# Shaping a minibinder for a spider phosphatase-domain protein

The target is a tyrosine-protein phosphatase domain-containing protein from Entelegynae, a group of spiders; the sequence used may be just one domain. The site spans helices and loops and mixes charged, polar and hydrophobic side chains.

Target sequence: MARKYEEWNYNMRREMQEIVPGLFLGPLACAGKSKLEMLIEVGITHMVCVRHEKEVSFIQPNFPEKFKYIVINLKDYDSSMIPIFSKVKVFVDNGLKEGGKVLVYGNTGTCVSASLVIAYVMETNHMSYTDAYALVSKKRQCIGPTEACLQQLMEYEPIYKAVRTHLNGHTSELTGRQKRQFDEVEEISLNSKMDIC

The 87-residue starting binder: GKGPYLKQLDSLRKKTIAGIKDLEAKGNLTAEQIKQLKQMRLLIKMIGDLVKNIDKKSIKQVQRETMELQDWVDNVHEDVEVEDRKQ

A model of the two together, with the target as the first chain:
């Protein structure tokens, strides 16, 4: 039963997979113009779009009037993903709280986009990096974050645990985030070098 | 070796050139179709750059970049078909 739904084949790399309830990970192919009907039918409401500077011509928010976007613009090299892990966590949490579903995607959906989802699972499910990676990899078996991404994921674990210890009992999100207009696209650009897939 | 990837890249280039010719043969292109032409011309350049530099890259790098180009070519052609059906 469960094993049948977990069998992986090569063509599934072009599809999105639900990693945890309401959170999907996939490639550009699942977010293209031909996919609007499918995205609406699945119930996607929020999109995390990961693209490199050289990919901007091919990877754009295709449906800004239908979905709320956050766009992560990466340079050829970035030295830290830590700041974007927390911003993406807030964006995903807000989408799920609104009763929506979130798709995280990049060109192939295997490296930086996968790292963002791994970081989300680590923080929300209180998992070690190793356990979160295994969970995501089981659902989307083509992921392969670079060694640089993996090092930053391991570094992130103590960081968010330290923040949560200081905020114990005060888990409300900042009210300013709840007032963002739905029809706007937010962009985040990293100015540091990192190893990008 | 790298022979299969060179054959795949040649096929992608031919498919993309055919798509450009099909769009150019239409008169009165929409703004989206003009954008799609620019994307396809960029893909031709990127395929050529990979072929030119293929000996300087590892087999794993060539495999990854070829797969990415395959996906981009497929995605653009799917978008072209969607735009065609609107007309």

Every structure and outcome here is computed, and no binding has been measured. Each mutant is made from the current lead, initially the starting binder, and compared with it. The binder meets the target through helices 2 and 3.

## The polar contacts

What does E68G/D79N do in helix 3? It brings a predicted loss. E68 only grazes the target, while G68 makes a backbone hydrogen bond to target N107. D79 rests against target K33 and bonds to its backbone, but N79 hardly reaches it, and binder K35 loses its hydrogen bond to target Q60. Either the lost bonds or glycine's tendency to loosen helices could be responsible.

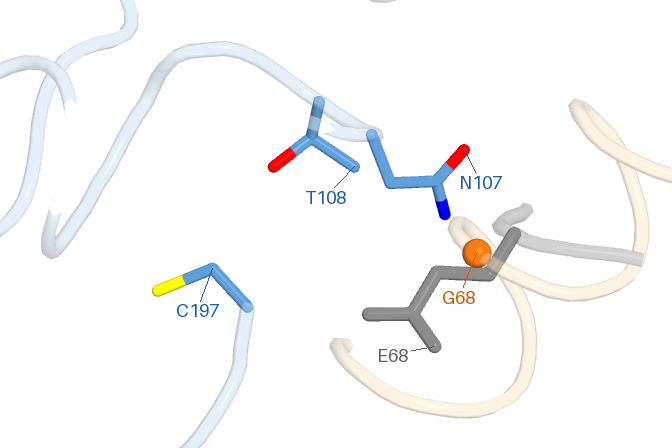
E68G beside target N107, T108 and C197, with the old side chain in gray, the new in orange and target residues in blue. Dashes in these pictures mark polar contacts in a single prediction; the text follows the consensus of the predictions, so the two can differ.

How does D79N fare alongside helix 2's E32K? E32K/D79N is far less likely to bind, by the model, and cannot be placed reliably on the target. In the current lead, E32 forms a salt bridge with target K33, which D79 also touches. Removing both acids and adding a positive charge plausibly turns attraction into repulsion.

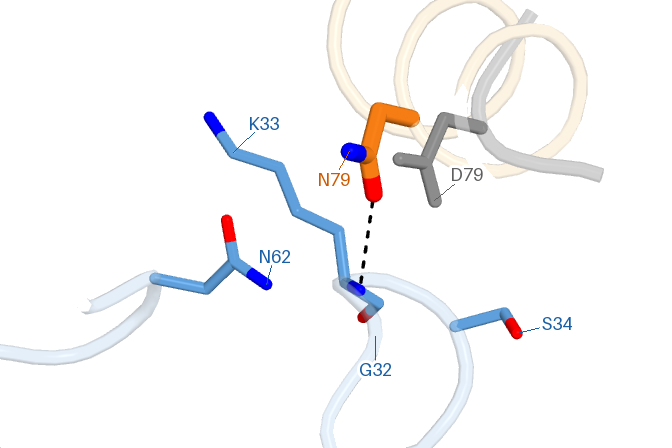
D79N with target G32, K33, S34 and N62.

What if helix 3 takes D74I/E78W? The predicted loss is large, and the binding arrangement becomes uncertain. D74 only brushes target R14, but E78 forms a salt bridge with it that tryptophan cannot reproduce. That makes E78W the likelier cause, though the mutations are not tested separately.

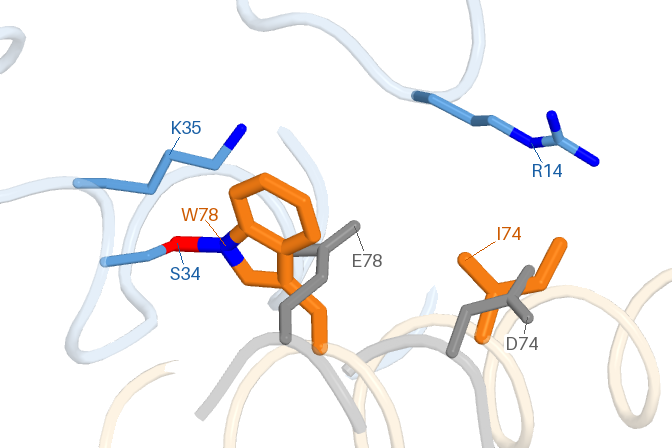
D74I and E78W near target R14, S34 and K35.

## Helix 2's hydrophobic face and the helices beside it

How does helix 2 respond to L43R/M46Y? The pair is predicted to be severely damaging, with no dependable placement. Binder L43 and M46 both lie against the ring of target F58. A charged arginine and a stiffer, bulkier tyrosine probably suit that hydrophobic contact poorly.

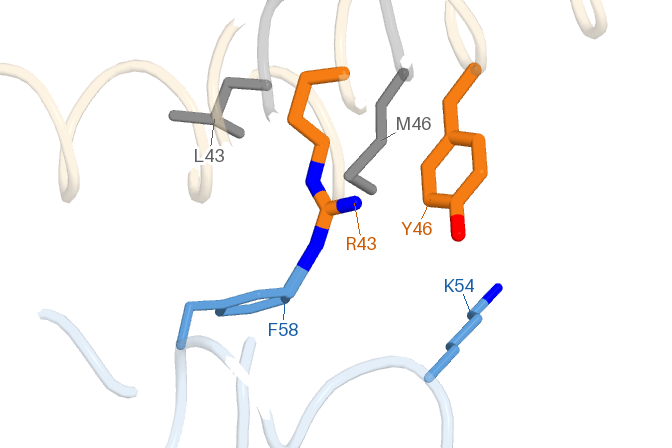
L43R and M46Y beside target K54 and F58.

What about two tyrosines, L42Y/D74Y? This mutant is inferior by the score. L42 also leans on target F58, while D74 sits at the edge of target R14's reach. The model settles on no trustworthy arrangement, so contacts cannot show which tyrosine matters.

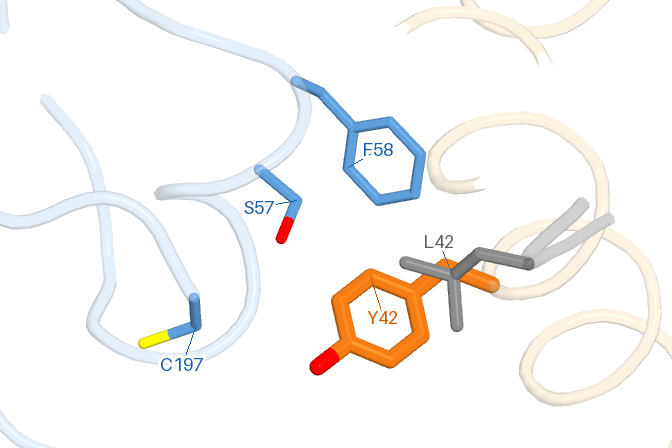
L42Y with target S57, F58 and C197.

Does P4K/D22K in helix 1 make a difference? It is predicted to be tolerated, with essentially no change, and the starting binder remains the current lead. Neither position has a lasting target contact before or after, which probably explains why the added positive charge matters so little.

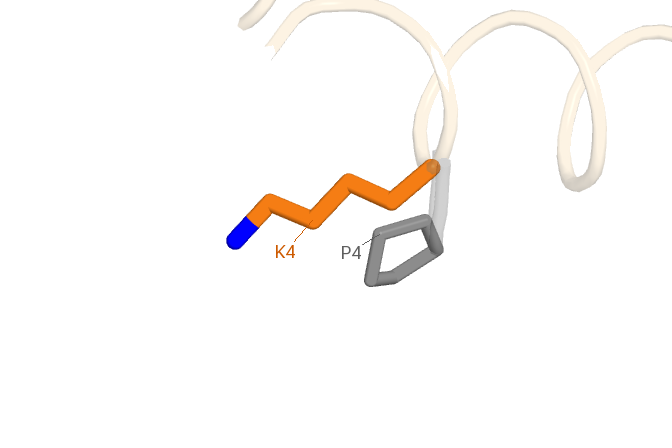
P4K, with no target residue near enough to draw.

What comes of K7R/L42W? The result is a predicted gain, and this mutant becomes the current lead. Position 7, in helix 1, makes no stable target contact either way, and W42 lies against target F58 as leucine does.

Elsewhere, binder D71 gains contact with target T108, and binder W72 with target L28 and I59. Binder L43 leaves F58, while binder K35 and Q39 lose their hydrogen bonds. The larger ring may seat helix 3 more closely, although K7R could contribute.

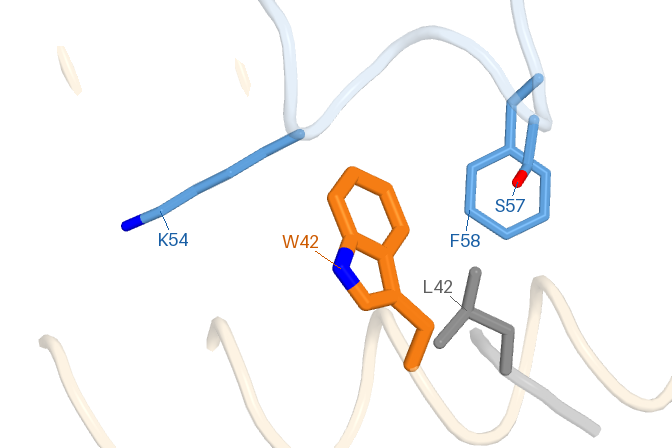
L42W beside target K54, S57 and F58.

## The charged rim

How does E32L/K35I play out in helix 2? By the model, it is much less likely to bind, and its position on the target is unresolved. The mutations remove both binder K35's like charge near target K33 and E32's salt bridge to that lysine. Losing the bridge may cost more than relieving the repulsion returns.

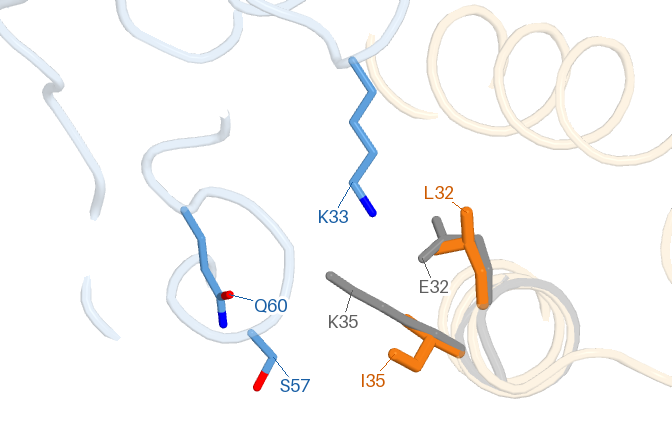
E32L and K35I, laid onto the current lead's pose, with target K33, S57 and Q60.

What happens with D74N/V82Y in helix 3? It is far inferior by the score. In the current lead, D74 forms a salt bridge with target R13, whereas N74 holds no lasting contact. Y82 keeps valine's contact with target S34 and adds K33, but binder D71 leaves target T108 and binder N75 loses a hydrogen bond to target N107. Extra packing apparently fails to offset these losses.

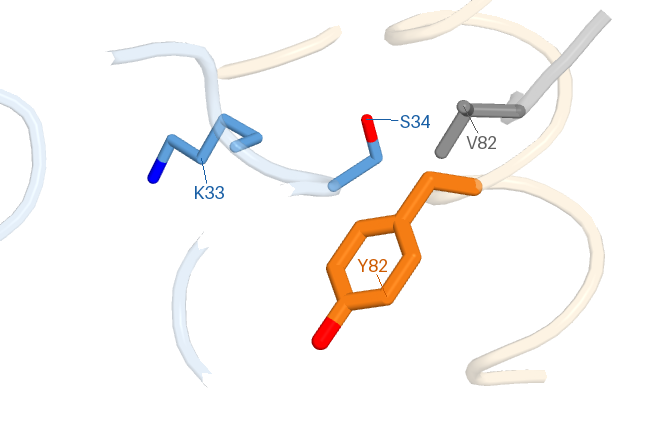
V82Y next to target K33 and S34.

And K35E/D71Q? A large predicted loss follows, with no reliable docked arrangement. E35 might be expected to suit target K33, but neutral Q71 cannot replace D71's salt bridges to target R13 and R14. Giving those up without compensation is a plausible cause, though E35 may share the blame.

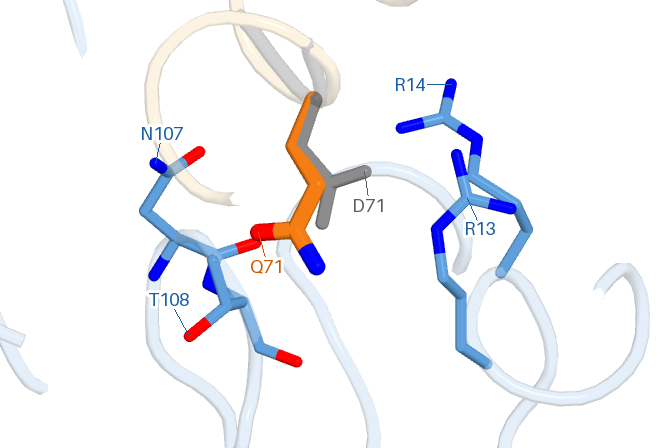
D71Q, overlaid on the current lead's pose, with target R13, R14, N107 and T108.

## The middle of the interface

What do two leucines, W42L/W72L, bring? This mutant is far more likely to bind, by the model, and becomes the current lead, retaining K7R. The restored L42 still touches target F58. In helix 3, W72 spreads over target L28, E55, F58, I59 and N107, whereas L72 keeps just F58 and N107.

Binder L43 and M46 now both meet F58, and binder Q39 regains its hydrogen bond to the backbone of target S57, although binder N75 loses its bond to target N107 and binder V82 leaves target S34. Smaller side chains may let both helices close around F58. Since position 42 merely reverts, W72L is the likelier source of the gain, but it is never tested alone.

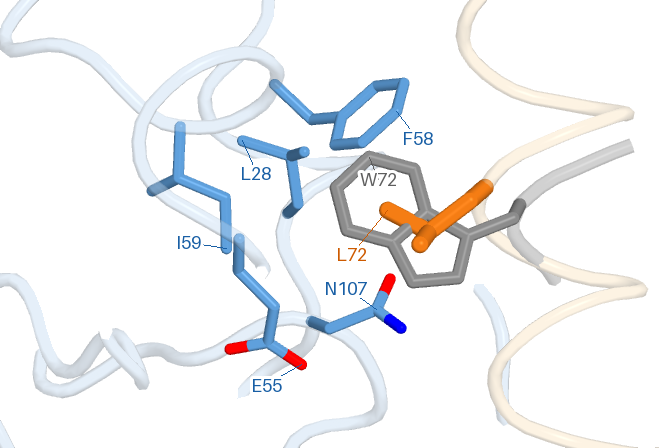
W72L among target L28, E55, F58, I59 and N107.

How does E68M/D71H compare? It is predicted to be damaging. M68 removes a like charge near target E55, keeps the backbone hydrogen bond to target N107 and touches target I196. H71 still meets target T108 but lacks the salt bridges to target R13 and R14, which may outweigh anything methionine adds.

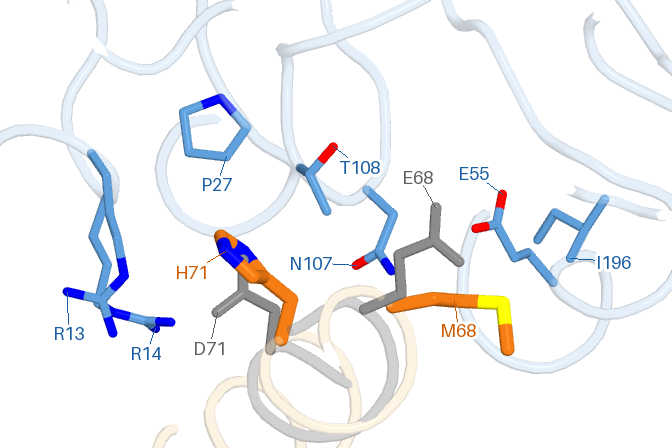
E68M and D71H with target R13, R14, E55, N107, T108 and I196.

What of the aromatic pair D71W/D74Y? It is about level by the score and is not carried forward. W71 gives up the salt bridges but lies across target R13, R14, P27, N107 and T108, while Y74, like D74, only skims R14. A broad ring can stack against arginines, so packing may substitute for charge pairing here.

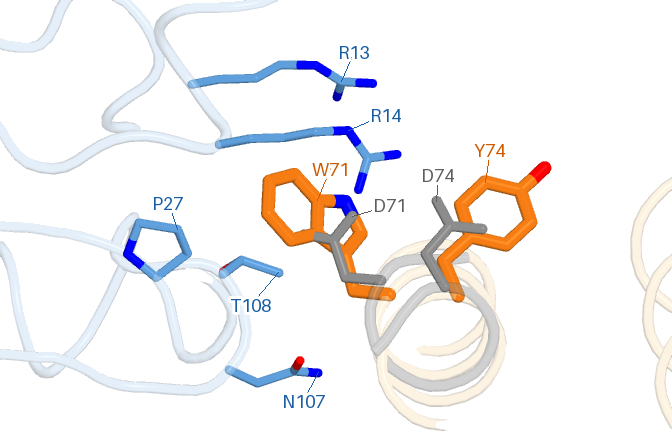
D71W and D74Y with target R13, R14, P27, N107 and T108.

Back in helix 2, what does L42F/L43P do? It produces a large predicted loss. F42 keeps target F58 and adds K54, but P43 loses leucine's contact with F58. The binder shifts, and its E68 loses the backbone bond to target N107. Proline lacks the backbone hydrogen that a helix needs, making it the stronger suspect.

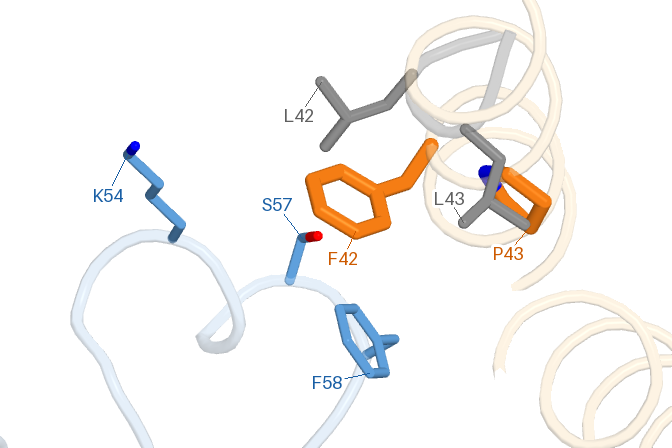
L42F and L43P near target K54, S57 and F58.

Where does Q39F/L43I stand? It is far inferior by the score. F39 still touches target F58 but cannot make glutamine's hydrogen bond to the backbone of target S57. I43, which branches closer to the backbone than leucine, loses hold of F58, and binder E68 and L72 lose their contacts with target N107. This patch seems to need particular shapes as well as hydrophobicity.

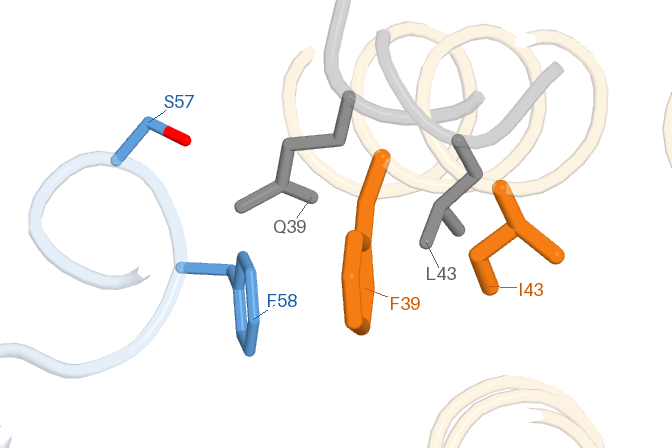
Q39F and L43I beside target S57 and F58.

## Helix 3 and the edges of the site

What is the effect of M67E/L72I? The mutant is less likely to bind, by the model. M67 scarcely reaches target T108, whereas E67 hydrogen-bonds to target Y10 and forms a salt bridge with target R13. I72 keeps leucine's partners.

However, binder D71 loses its own bridge to R13, binder N75 its hydrogen bond to target R14, and binder V76 its contact with target F58. The new acid may compete for an arginine that is already engaged, or isoleucine may alter how the helix sits.

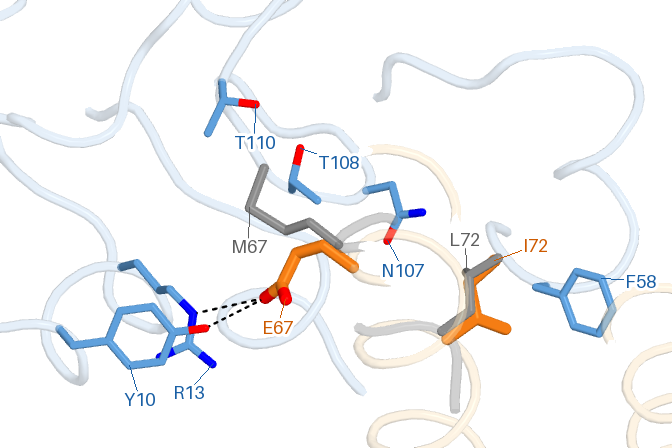
M67E and L72I with target Y10, R13, F58, N107 and T108.

Does exchanging acids, in E78D/D84E, matter? The exchange is predicted to be tolerated, with no clear change, and the current lead stays. D78 preserves the salt bridge to target R14 despite its shorter reach, and position 84 has no persistent contact in either form. Charge appears to count more than length at 78.

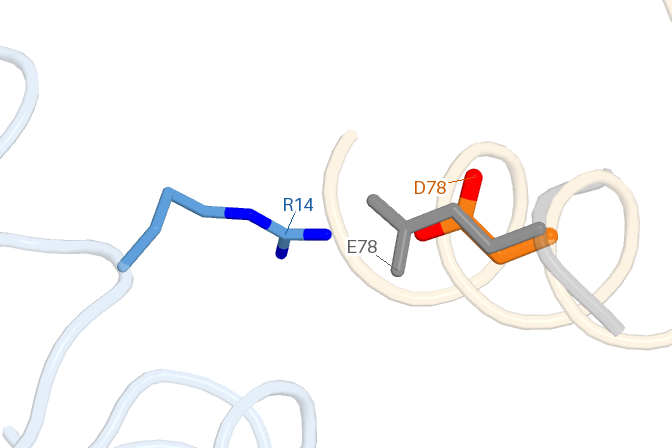
E78D beside target R14.

How does E32A/E68F turn out? It is predicted to be strongly damaging. F68 removes the like charge near target E55, rests against target E55, N107 and I196, and retains the backbone hydrogen bond. In helix 2, A32 loses the salt bridge to target K33. Every mutant that replaces E32 suffers a large predicted loss, which points to that bridge, although each carries a second mutation.

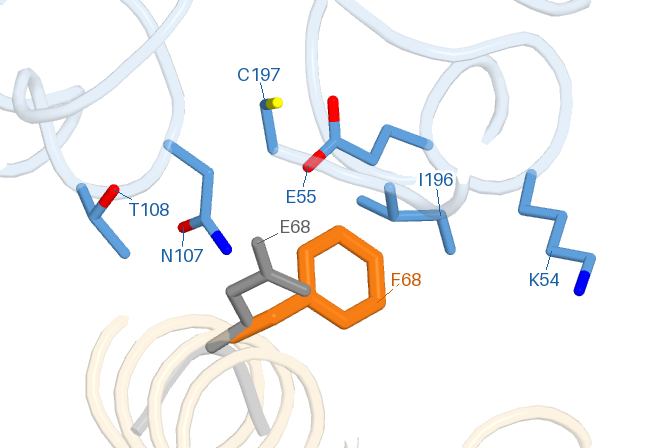
E68F among target K54, E55, N107, T108, I196 and C197.

## The interface as a whole

The best design overall comes from the W42L/W72L mutant. It differs from the starting binder only by K7R/W72L, is far superior to it by the score, and has a confidently predicted interface.

Its sequence: GKGPYLRQLDSLRKKTIAGIKDLEAKGNLTAEQIKQLKQMRLLIKMIGDLVKNIDKKSIKQVQRETMELQDLVDNVHEDVEVEDRKQ

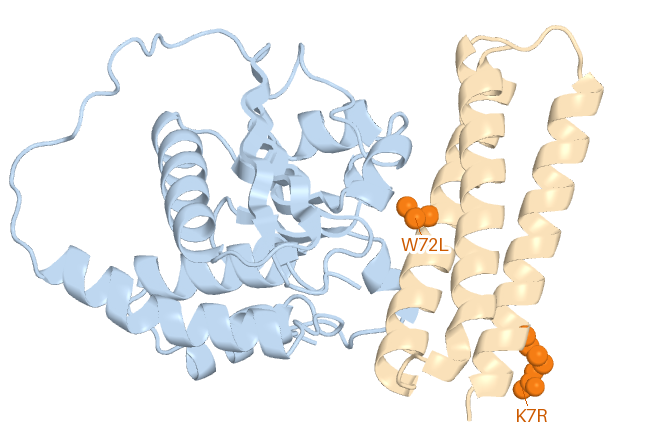
The final complex, with the target in pale blue, the binder in pale orange and the side chains changed by K7R/W72L as orange spheres.

The predictions favor a hydrophobic cluster around target F58, built from binder L42, L43, M46, L72 and V76, with Q39 bonding to the backbone of target S57. Position 42 can accommodate tryptophan, but leucines at both 42 and 72 fare much better than tryptophans at both.

Around that cluster, they favor acids facing the target's positive charges: binder E32 for target K33, either acid at 78 for target R14, and D71 for target R13 and R14. Binder N75 adds a hydrogen bond to R14. Tryptophan at 71 is a tolerated alternative, at least alongside Y74.

Because the mutations come in pairs, lessons about single positions remain inferences. With that limit, the predictions argue against replacing E32, removing the charge at 78, putting proline, arginine or isoleucine at 43, and adding contacts at the rim at the expense of established ones.